Biochemist: The target is the PTS N-acetylglucosamine transporter subunit IIBC from Clostridium: MKVRKYLIISHNKLAEGMKNTVEFFSGENKELYFINCYIDNEPVGEKLKRFIQKLNYGDELIIFTDLIGGSVNQEAIKLLGQDKIHVISGFNLALVLEVLLLDKDSKLDEEIPLIVEKARKNICYMNTYKFEVEDED

The starting binder is a nanobody: QVQLQESGGGLVQPGGSLRLSCAASGSTKGVIEMGWYRQAPGKQRELVAAITKAGNTGYADSVKGRFTISRDNAKNTVYLQMNSLKPEDTAVYYCTAYSVITARQYWGQGTQVTVSS

The two are predicted to dock like this:
Amino acid sequence: MKVRKYLIISHNKLAEGMKNTVEFFSGENKELYFINCYIDNEPVGEKLKRFIQKLNYGDELIIFTDLIGGSVNQEAIKLLGQDKIHVISGFNLALVLEVLLLDKDSKLDEEIPLIVEKARKNICYMNTYKFEVEDED
Amino acid sequence: QVQLQESGGGLVQPGGSLRLSCAASGSTKGVIEMGWYRQAPGKQRELVAAITKAGNTGYADSVKGRFTISRDNAKNTVYLQMNSLKPEDTAVYYCTAYSVITARQYWGQGTQVTVSS
């Protein structure tokens, strides 16, 4: 039985804040987890290893990491050789919310890049942002 | 692609009550927040109340304790219970919905609420 699991992992308590904010909008999700790194003396890699060891065979895992190329991201990408693990860097609220809305039978390798591109386009410097004319239904 | 239909507006005396309804239809999967704005003649549109898909709410200070926002997820409908109405609550009330999938806020056509003797 395949379960899709979601891990938010960050420097400090950003991951906890993001999980709480996602659940503020969408309600509790028992498959949404967080790891706060550098809040104690346990290394990032050990925190990740312990989480991964709890996965059941065949589970899918989507990992949201903060800074691309930072220590949290670098530890997470070491897992990319494992089947059904997906890693995203630079998460924001809209990206996490949209990934959580994906149908359970969706193909993550096809859908995640599309969601990431949409999320990038919606990070805007609003002082020069030009709204498009909306189509009204 | 979200359509919003408001109902329940009308004329009421000060101290009275009204209940507004807003039914959402179309592509509602990504809607994570709905709410009510109002606009009185000659004034800017202002947020009145908002509710998330999870049921968490927020209110403008001017309506706290008098207005209650609620939702029925099965019907994709939100309600605004307006009690102890005052003449300054007179406005067109607009339902809104925000979709994280489209990154857009959708607006209803508005319903008039008039509080007058």
């Amino acid at each position: 039985m395949k379960v899709r699991k979601y891990l938010i992992i960050s420097h400090n308590k950003l991951a906890e804040g993001m999980k709480n904010t996602v659940e503020f909008f969408s309600g509790e999700n028992k498959e949404l987890y967080f790891i706060n790194c550098y809040i104690d003396n346990e290394p990032v890699g050990e925190k990740l290893k312990r989480f991964i060891q709890k996965l059941n065979y065949g589970d899918e895992l989507i990992i949201f990491t903060d800074l691309i190329g930072g220590s949290v991201n670098q530890e997470a990408i070491k897992l990319l050789g494992q089947d059904k693990i997906h890693v995203i860097s630079g998460f924001n609220l809209a990206l996490v919310l949209e990934v959580l809305l994906l149908d359970k039978d969706s193909k993550l390798d096809e859908e995640i890049p599309l969601i990431v591109e949409k999320a990038r386009k919606n990070i805007c410097y609003m002082n020069t942002y030009k709204f498009e004319v909306e189509d009204e239904d | 692609q979200v359509q919003l239909q408001e109902s329940g507006g009308g004329l009421v005396q000060p101290g009275g009550s009204l209940r507004l309804s807003c039914a959402a239809s179309g592509s509602t999967k990504g809607v994570i927040e709905m709410g009510w704005y109002r606009q009185a003649p000659g004034k800017q549109r202002e947020l009145v109340a908002a509710i998330t898909k999870a049921g968490n709410t927020g209110y403008a200070d001017s309506v706290k304790g008098r207005f209650t926002i609620s939702r029925d997820n099965a019907k994709n409908t939100v309600y605004l219970q307006m009690n102890s109405l005052k003449p300054e609550d007179t406005a067109v009330y607009y339902c809104t919905a925000y979709s994280v999938i489209t990154a857009r806020q959708y607006w209803g056509q508005g319903t008039q609420v008039t509080v007058s003797s």

Where does it sit?

Structural biologist: On a mostly helical site. Numbering each chain sequentially, the binder's CDR2 residues Thr52, Lys53, Ala54 and Asn56 hydrogen-bond to the backbone of target Phe24 and Phe25. In CDR1, Ile32 rests against target Phe25, while Lys29 reaches target Leu101 and Asp103. In CDR3, Val100 and Ile101 cover the target helix from Ala94 to Leu101. All structures and outcomes here come from computational predictions assessed at the interface, not from measurements.

Biochemist: What does Arg104Pro do in CDR3?

Structural biologist: It ranks lower than the start. Arginine only brushes target Glu134 and Asp135, but proline has no stable contact at all. Losing a positive charge near those acids may matter, as may constraining the loop.

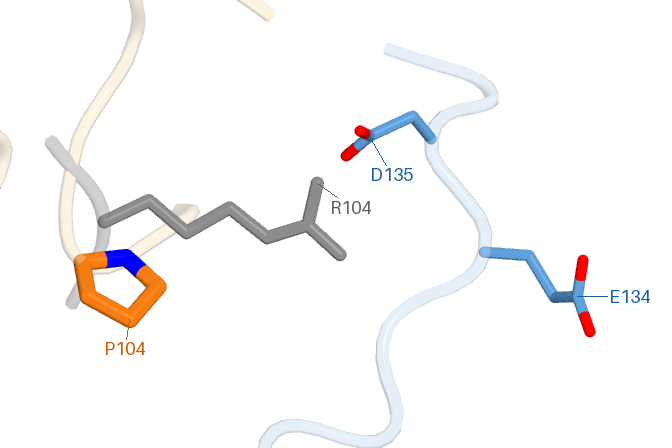
Arg104Pro near target Glu134 and Asp135, with the old side chain gray, the new one orange and target residues blue. Throughout, dashed lines are the polar contacts of just the one model drawn; the text goes by what most predictions agree on, which may be fewer bonds.

Biochemist: And Ala103Tyr, next door?

Structural biologist: The modelled interface improves. Alanine scarcely reaches target Asn122, whereas tyrosine lies against Ala94, Lys118 and Asn122, apparently filling unused space. This design becomes the baseline, against which substitutions are made and compared.

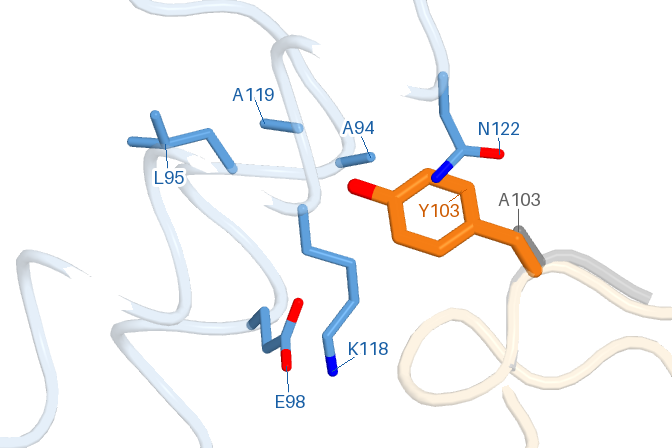
Ala103Tyr with target Ala94, Lys118 and Asn122.

Biochemist: What about Gly30Tyr/Ile101Arg?

Structural biologist: The pair is predicted to be advantageous and joins the baseline. In CDR1, Tyr30 covers target Glu98 and Leu101, where glycine offered almost nothing. Binder Arg101 keeps the backbone hydrogen bond to target Lys118 and forms salt bridges with Glu98 and Glu111, though it also approaches that lysine's positive charge. Binder positions 29 and 101 stop packing against target Leu101. Both substitutions add plausible interactions, so neither gets sole credit.

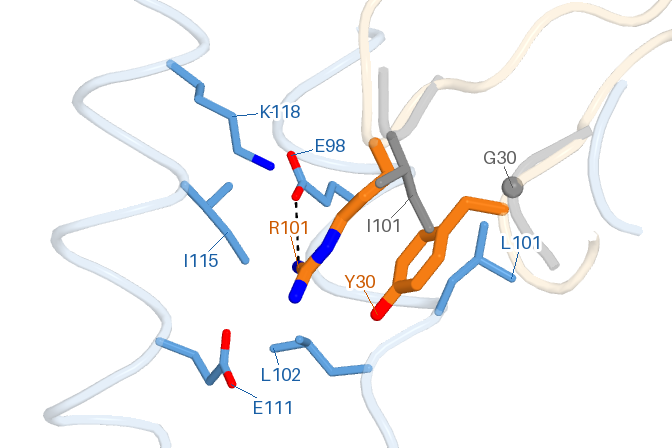
Gly30Tyr/Ile101Arg with target Glu98, Leu101, Glu111 and Lys118.

Biochemist: How does Tyr30Ile/Ile32Phe fare?

Structural biologist: It ranks far lower. Phe32 reaches beyond target Phe25 to Ser26, Leu97 and Leu101, but Ile30 loses target Glu98. Binder Lys29 loses its hydrogen bond and salt bridge, and Arg101 its bridge to target Glu111. The bulkier ring may displace its neighbours, though either substitution could contribute.

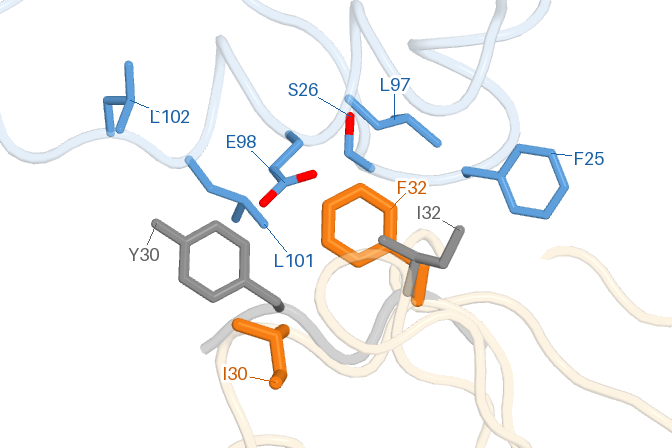
Tyr30Ile/Ile32Phe with target Phe25, Leu97, Glu98 and Leu101.

Biochemist: And Ile32Trp/Asn56His?

Structural biologist: The modelled interface deteriorates sharply. Tryptophan adds contacts with target Ser26 and Leu101, while histidine stays against target Phe24 but loses asparagine's hydrogen bond to its backbone. Binder Lys29 regains packing on target Leu101, but Arg101 loses target Glu111. Crowding, the missing polar bonds or both could be responsible.

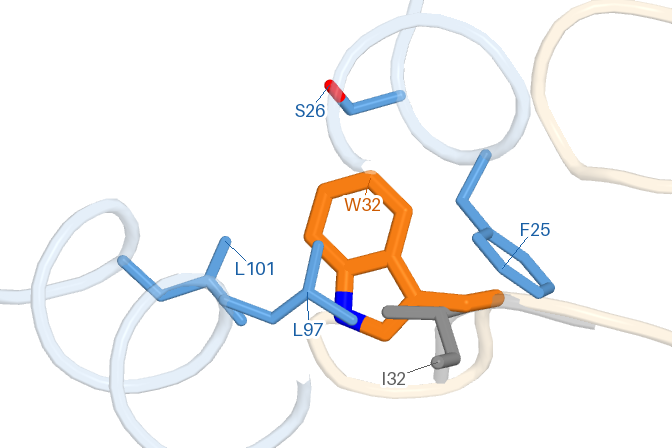
Ile32Trp with target Phe25, Ser26 and Leu101.

Biochemist: What happens with Lys29Arg/Tyr30Ile?

Structural biologist: That design is predicted to be damaging. Arg29 keeps lysine's interactions and adds a hydrogen bond to the backbone of target Leu102. However, Ile30 only grazes target Leu101, and binder Arg101 loses both salt bridges. The ring at position 30 may help hold that arginine in place.

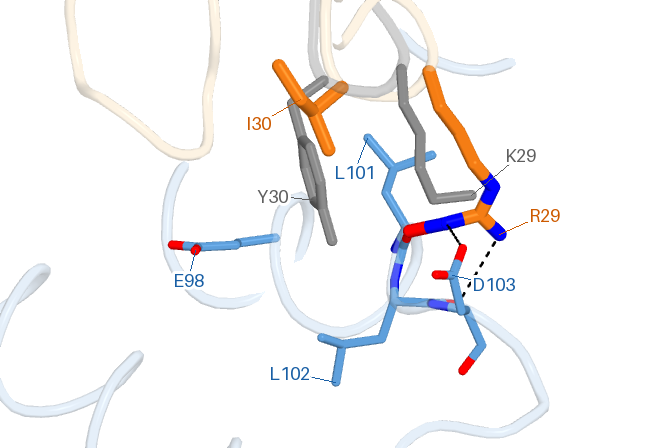
Lys29Arg/Tyr30Ile with target Glu98, Leu101, Leu102 and Asp103.

Biochemist: What about Ala54Thr in CDR2?

Structural biologist: It ranks far below the baseline. Threonine hydrogen-bonds to the backbone of target Phe24 and touches Ser26 and Gly27, but binder positions 53 and 54 both lose their backbone bonds to target Phe25. A branched side chain probably cannot fit where the two backbones approach so closely.

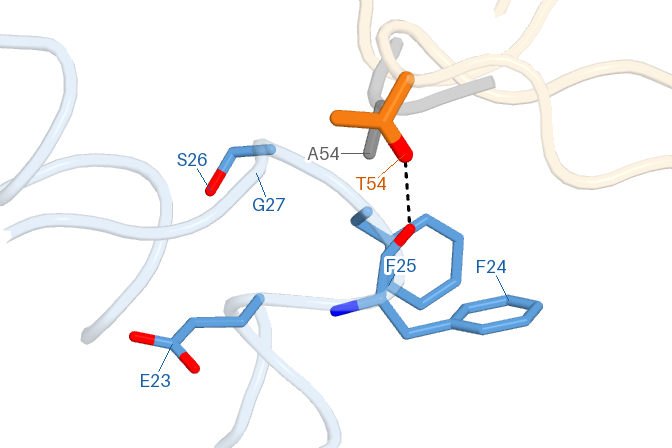
Ala54Thr with target Phe24, Phe25, Ser26 and Gly27.

Biochemist: And Tyr30Leu on its own?

Structural biologist: The modelled interface deteriorates. Leucine still contacts target Glu98 and Leu101, yet binder Arg101 again loses both salt bridges. This single substitution strengthens the inference that the ring supports the neighbouring charge network.

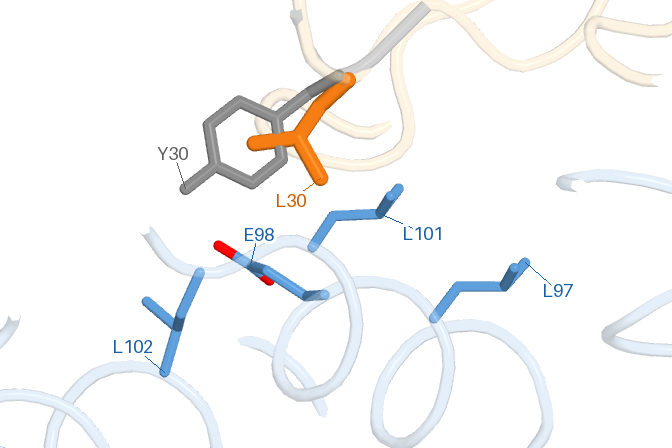
Tyr30Leu with target Glu98 and Leu101.

Biochemist: What does Tyr103Glu do?

Structural biologist: It is predicted to be damaging. Glutamate gains a hydrogen bond to target Asn122 but gives up tyrosine's packing against Ala94 and Lys118, and forms no salt bridge with that lysine. Covering this patch seems to matter more than adding a polar bond.

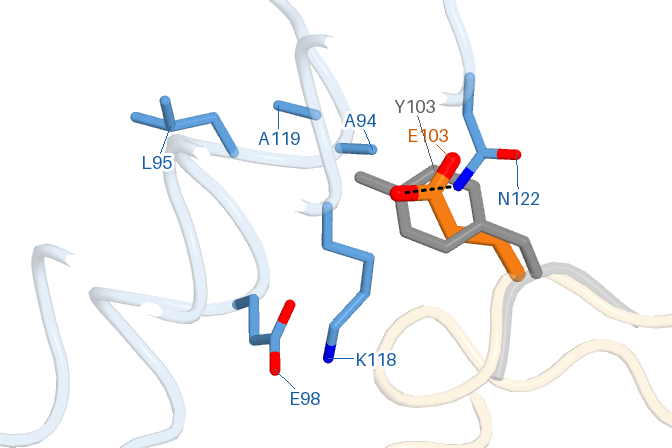
Tyr103Glu with target Ala94, Lys118 and Asn122.

Biochemist: How about Lys29Val/Val100Asn?

Structural biologist: This design ranks lower. Val29 loses the hydrogen bond to target Leu101 and the salt bridge to target Asp103. Asn100 exchanges valine's packing against target Leu97 and Glu98 for contact with Ala94, including a hydrogen bond to its backbone. An amide may suit that partly hydrophobic surface poorly, but the two effects cannot be separated.

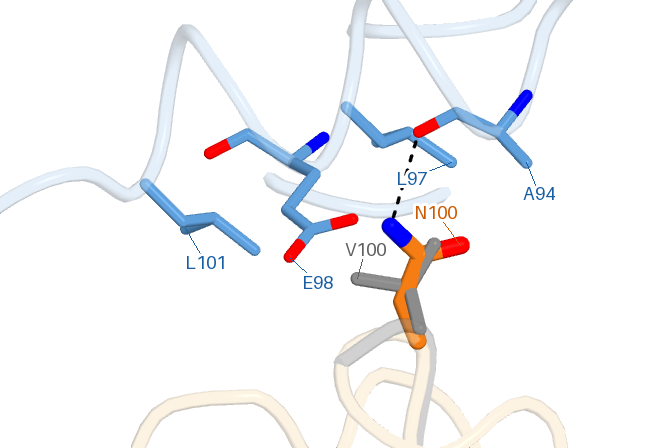
Val100Asn with target Ala94, Leu97 and Glu98.

Biochemist: And Arg101Leu in the binder?

Structural biologist: It also ranks lower. The backbone hydrogen bond to target Lys118 survives, but the bridges to Glu98 and Glu111 disappear. Pairing with those acids appears to outweigh any repulsion from the lysine.

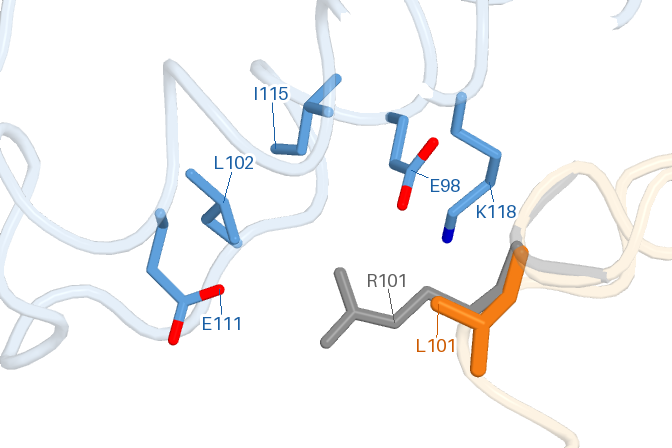
Arg101Leu with target Glu98, Glu111 and Lys118.

Biochemist: What comes of Tyr103Ser?

Structural biologist: The modelled interface deteriorates. Like glutamate, serine hydrogen-bonds to target Asn122, but it preserves none of tyrosine's packing, presumably because it is too short.

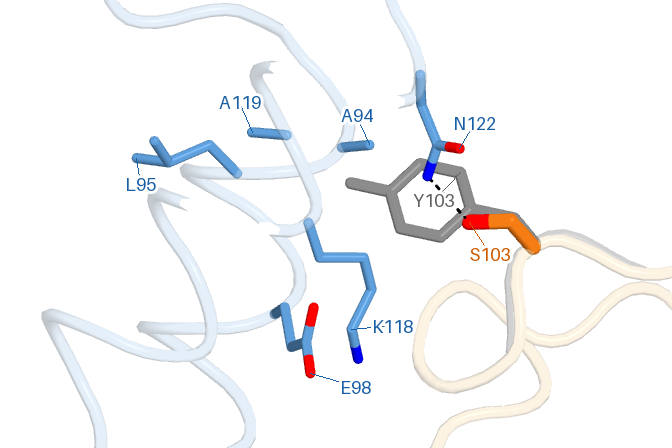
Tyr103Ser with target Ala94, Lys118 and Asn122.

Biochemist: What about Ile32Asn?

Structural biologist: It is predicted to be severely damaging. Isoleucine's packing against target Phe25 gives way to glancing contacts with Phe25, Ser26, Leu97 and Leu101, although binder Lys29 gains packing on that last residue. Taken with the designs carrying aromatics here, this suggests a need for a medium-sized hydrophobic side chain.

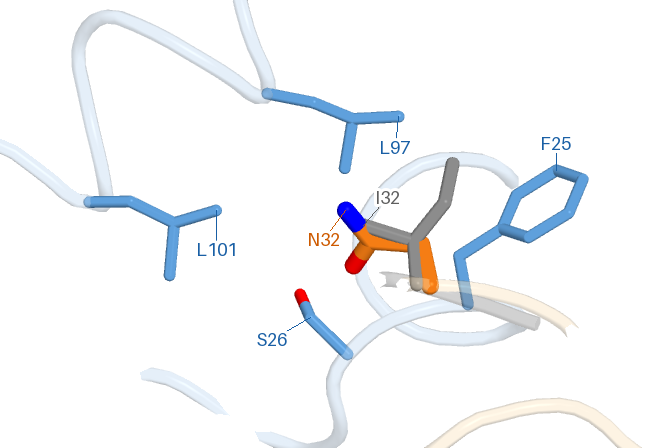
Ile32Asn with target Phe25, Ser26, Leu97 and Leu101.

Biochemist: And Tyr103Phe?

Structural biologist: It ranks below the baseline. Phenylalanine meets the same target residues, Ala94, Lys118 and Asn122. The hydroxyl seems to contribute something, but the contacts do not show what.

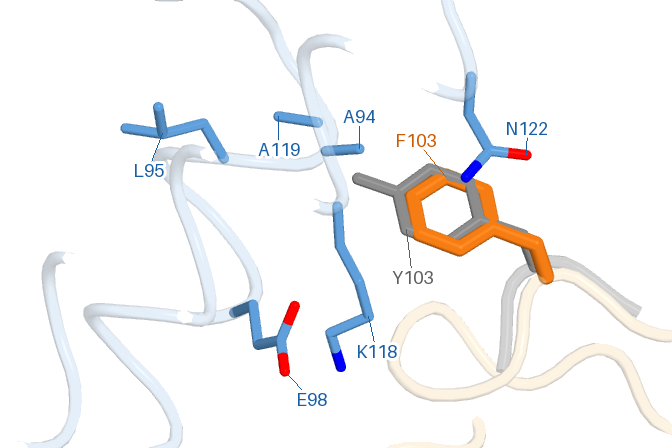
Tyr103Phe with target Ala94, Lys118 and Asn122.

Biochemist: How does Lys53Ala/Tyr103Ala compare?

Structural biologist: The modelled interface deteriorates greatly. Ala53 retains the backbone bond to target Phe25, but Ala103 hardly reaches target Asn122, and the binder shifts on the target. Losing the ring probably contributes, though removing the lysine may too.

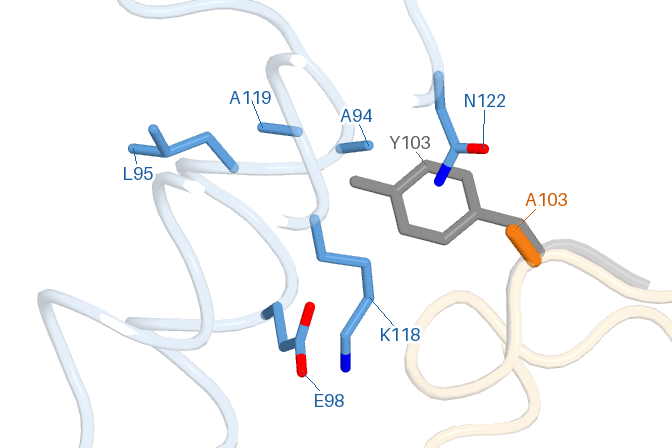
Tyr103Ala with target Ala94, Lys118 and Asn122.

Biochemist: What does Tyr30Trp do?

Structural biologist: It is predicted to be tolerated, ranking about level, so the baseline keeps tyrosine. Tryptophan preserves the packing against target Glu98 and Leu101 and adds Leu102. Binder Arg101 keeps its salt bridges, consistent with either ring providing support.

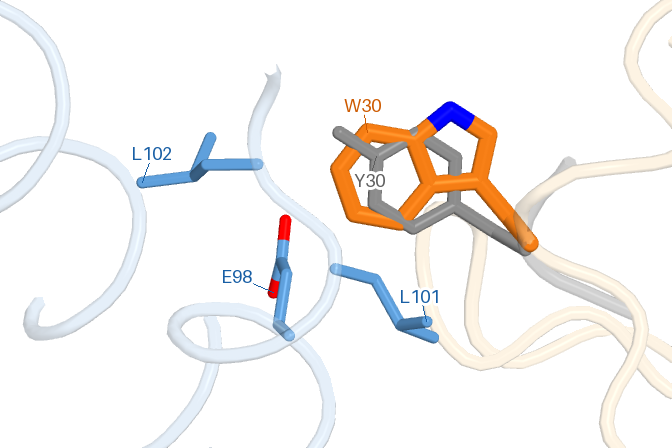
Tyr30Trp with target Glu98, Leu101 and Leu102.

Biochemist: And Glu33Val in CDR1?

Structural biologist: That ranks higher and enters the baseline. Glutamate only skims target Phe25, and valine makes no persistent target contact, so contacts do not explain the gain. One possibility is that removing a charge beside a hydrophobic patch helps.

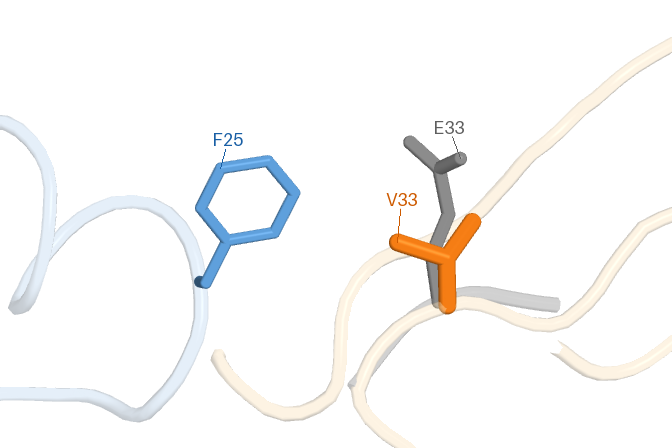
Glu33Val with target Phe25.

Biochemist: What about Lys29Asn?

Structural biologist: The ranking is essentially unchanged, and lysine stays. Asparagine keeps the hydrogen bond to the backbone of target Leu101 but loses the salt bridge to target Asp103, while binder Lys53 gains packing against target Leu101. That bridge looks dispensable in this setting.

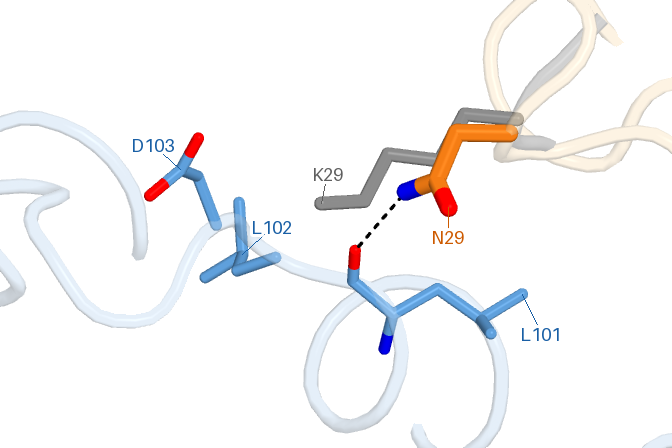
Lys29Asn with target Leu101, Leu102 and Asp103.

Biochemist: Which design is best overall?

Structural biologist: Gly30Tyr/Glu33Val/Ile101Arg/Ala103Tyr, which ranks far above the start and has a confidently predicted interface. Its sequence is: QVQLQESGGGLVQPGGSLRLSCAASGSTKYVIVMGWYRQAPGKQRELVAAITKAGNTGYADSVKGRFTISRDNAKNTVYLQMNSLKPEDTAVYYCTAYSVRTYRQYWGQGTQVTVSS

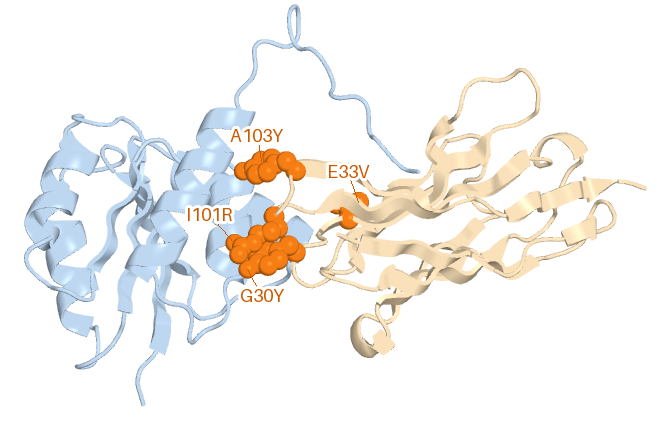
The whole final complex, with the target pale blue, the binder pale orange and side chains that differ from the start as orange spheres.

Biochemist: So what does this target want from a binder?

Structural biologist: Around target Phe24 and Phe25, the predictions favor a close CDR2 fit, with a small Ala54 and intact hydrogen bonds to the target backbone. Nearby, they favor hydrophobic Ile32, and valine over glutamate at binder position 33.

Along the target helix bearing Leu97, Glu98 and Leu101, they favor an aromatic residue at binder position 30 and an arginine at binder position 101 that reaches target Glu98 and Glu111. A hydrogen-bonding residue at binder position 29 and a nonpolar Val100 also seem suitable. Binder position 103 does best as tyrosine, spanning target Ala94, Lys118 and Asn122, and Arg104 forms a salt bridge with target Glu134 in the final model.

The predictions argue against branching at binder position 54, a polar or probably a bulky residue at 32, aliphatic replacements at 30 or 101, proline at 104, and trading Tyr103's ring for a hydrogen bond. Extra contacts do not appear to pay when they disturb the backbone pairing or Arg101's salt bridges.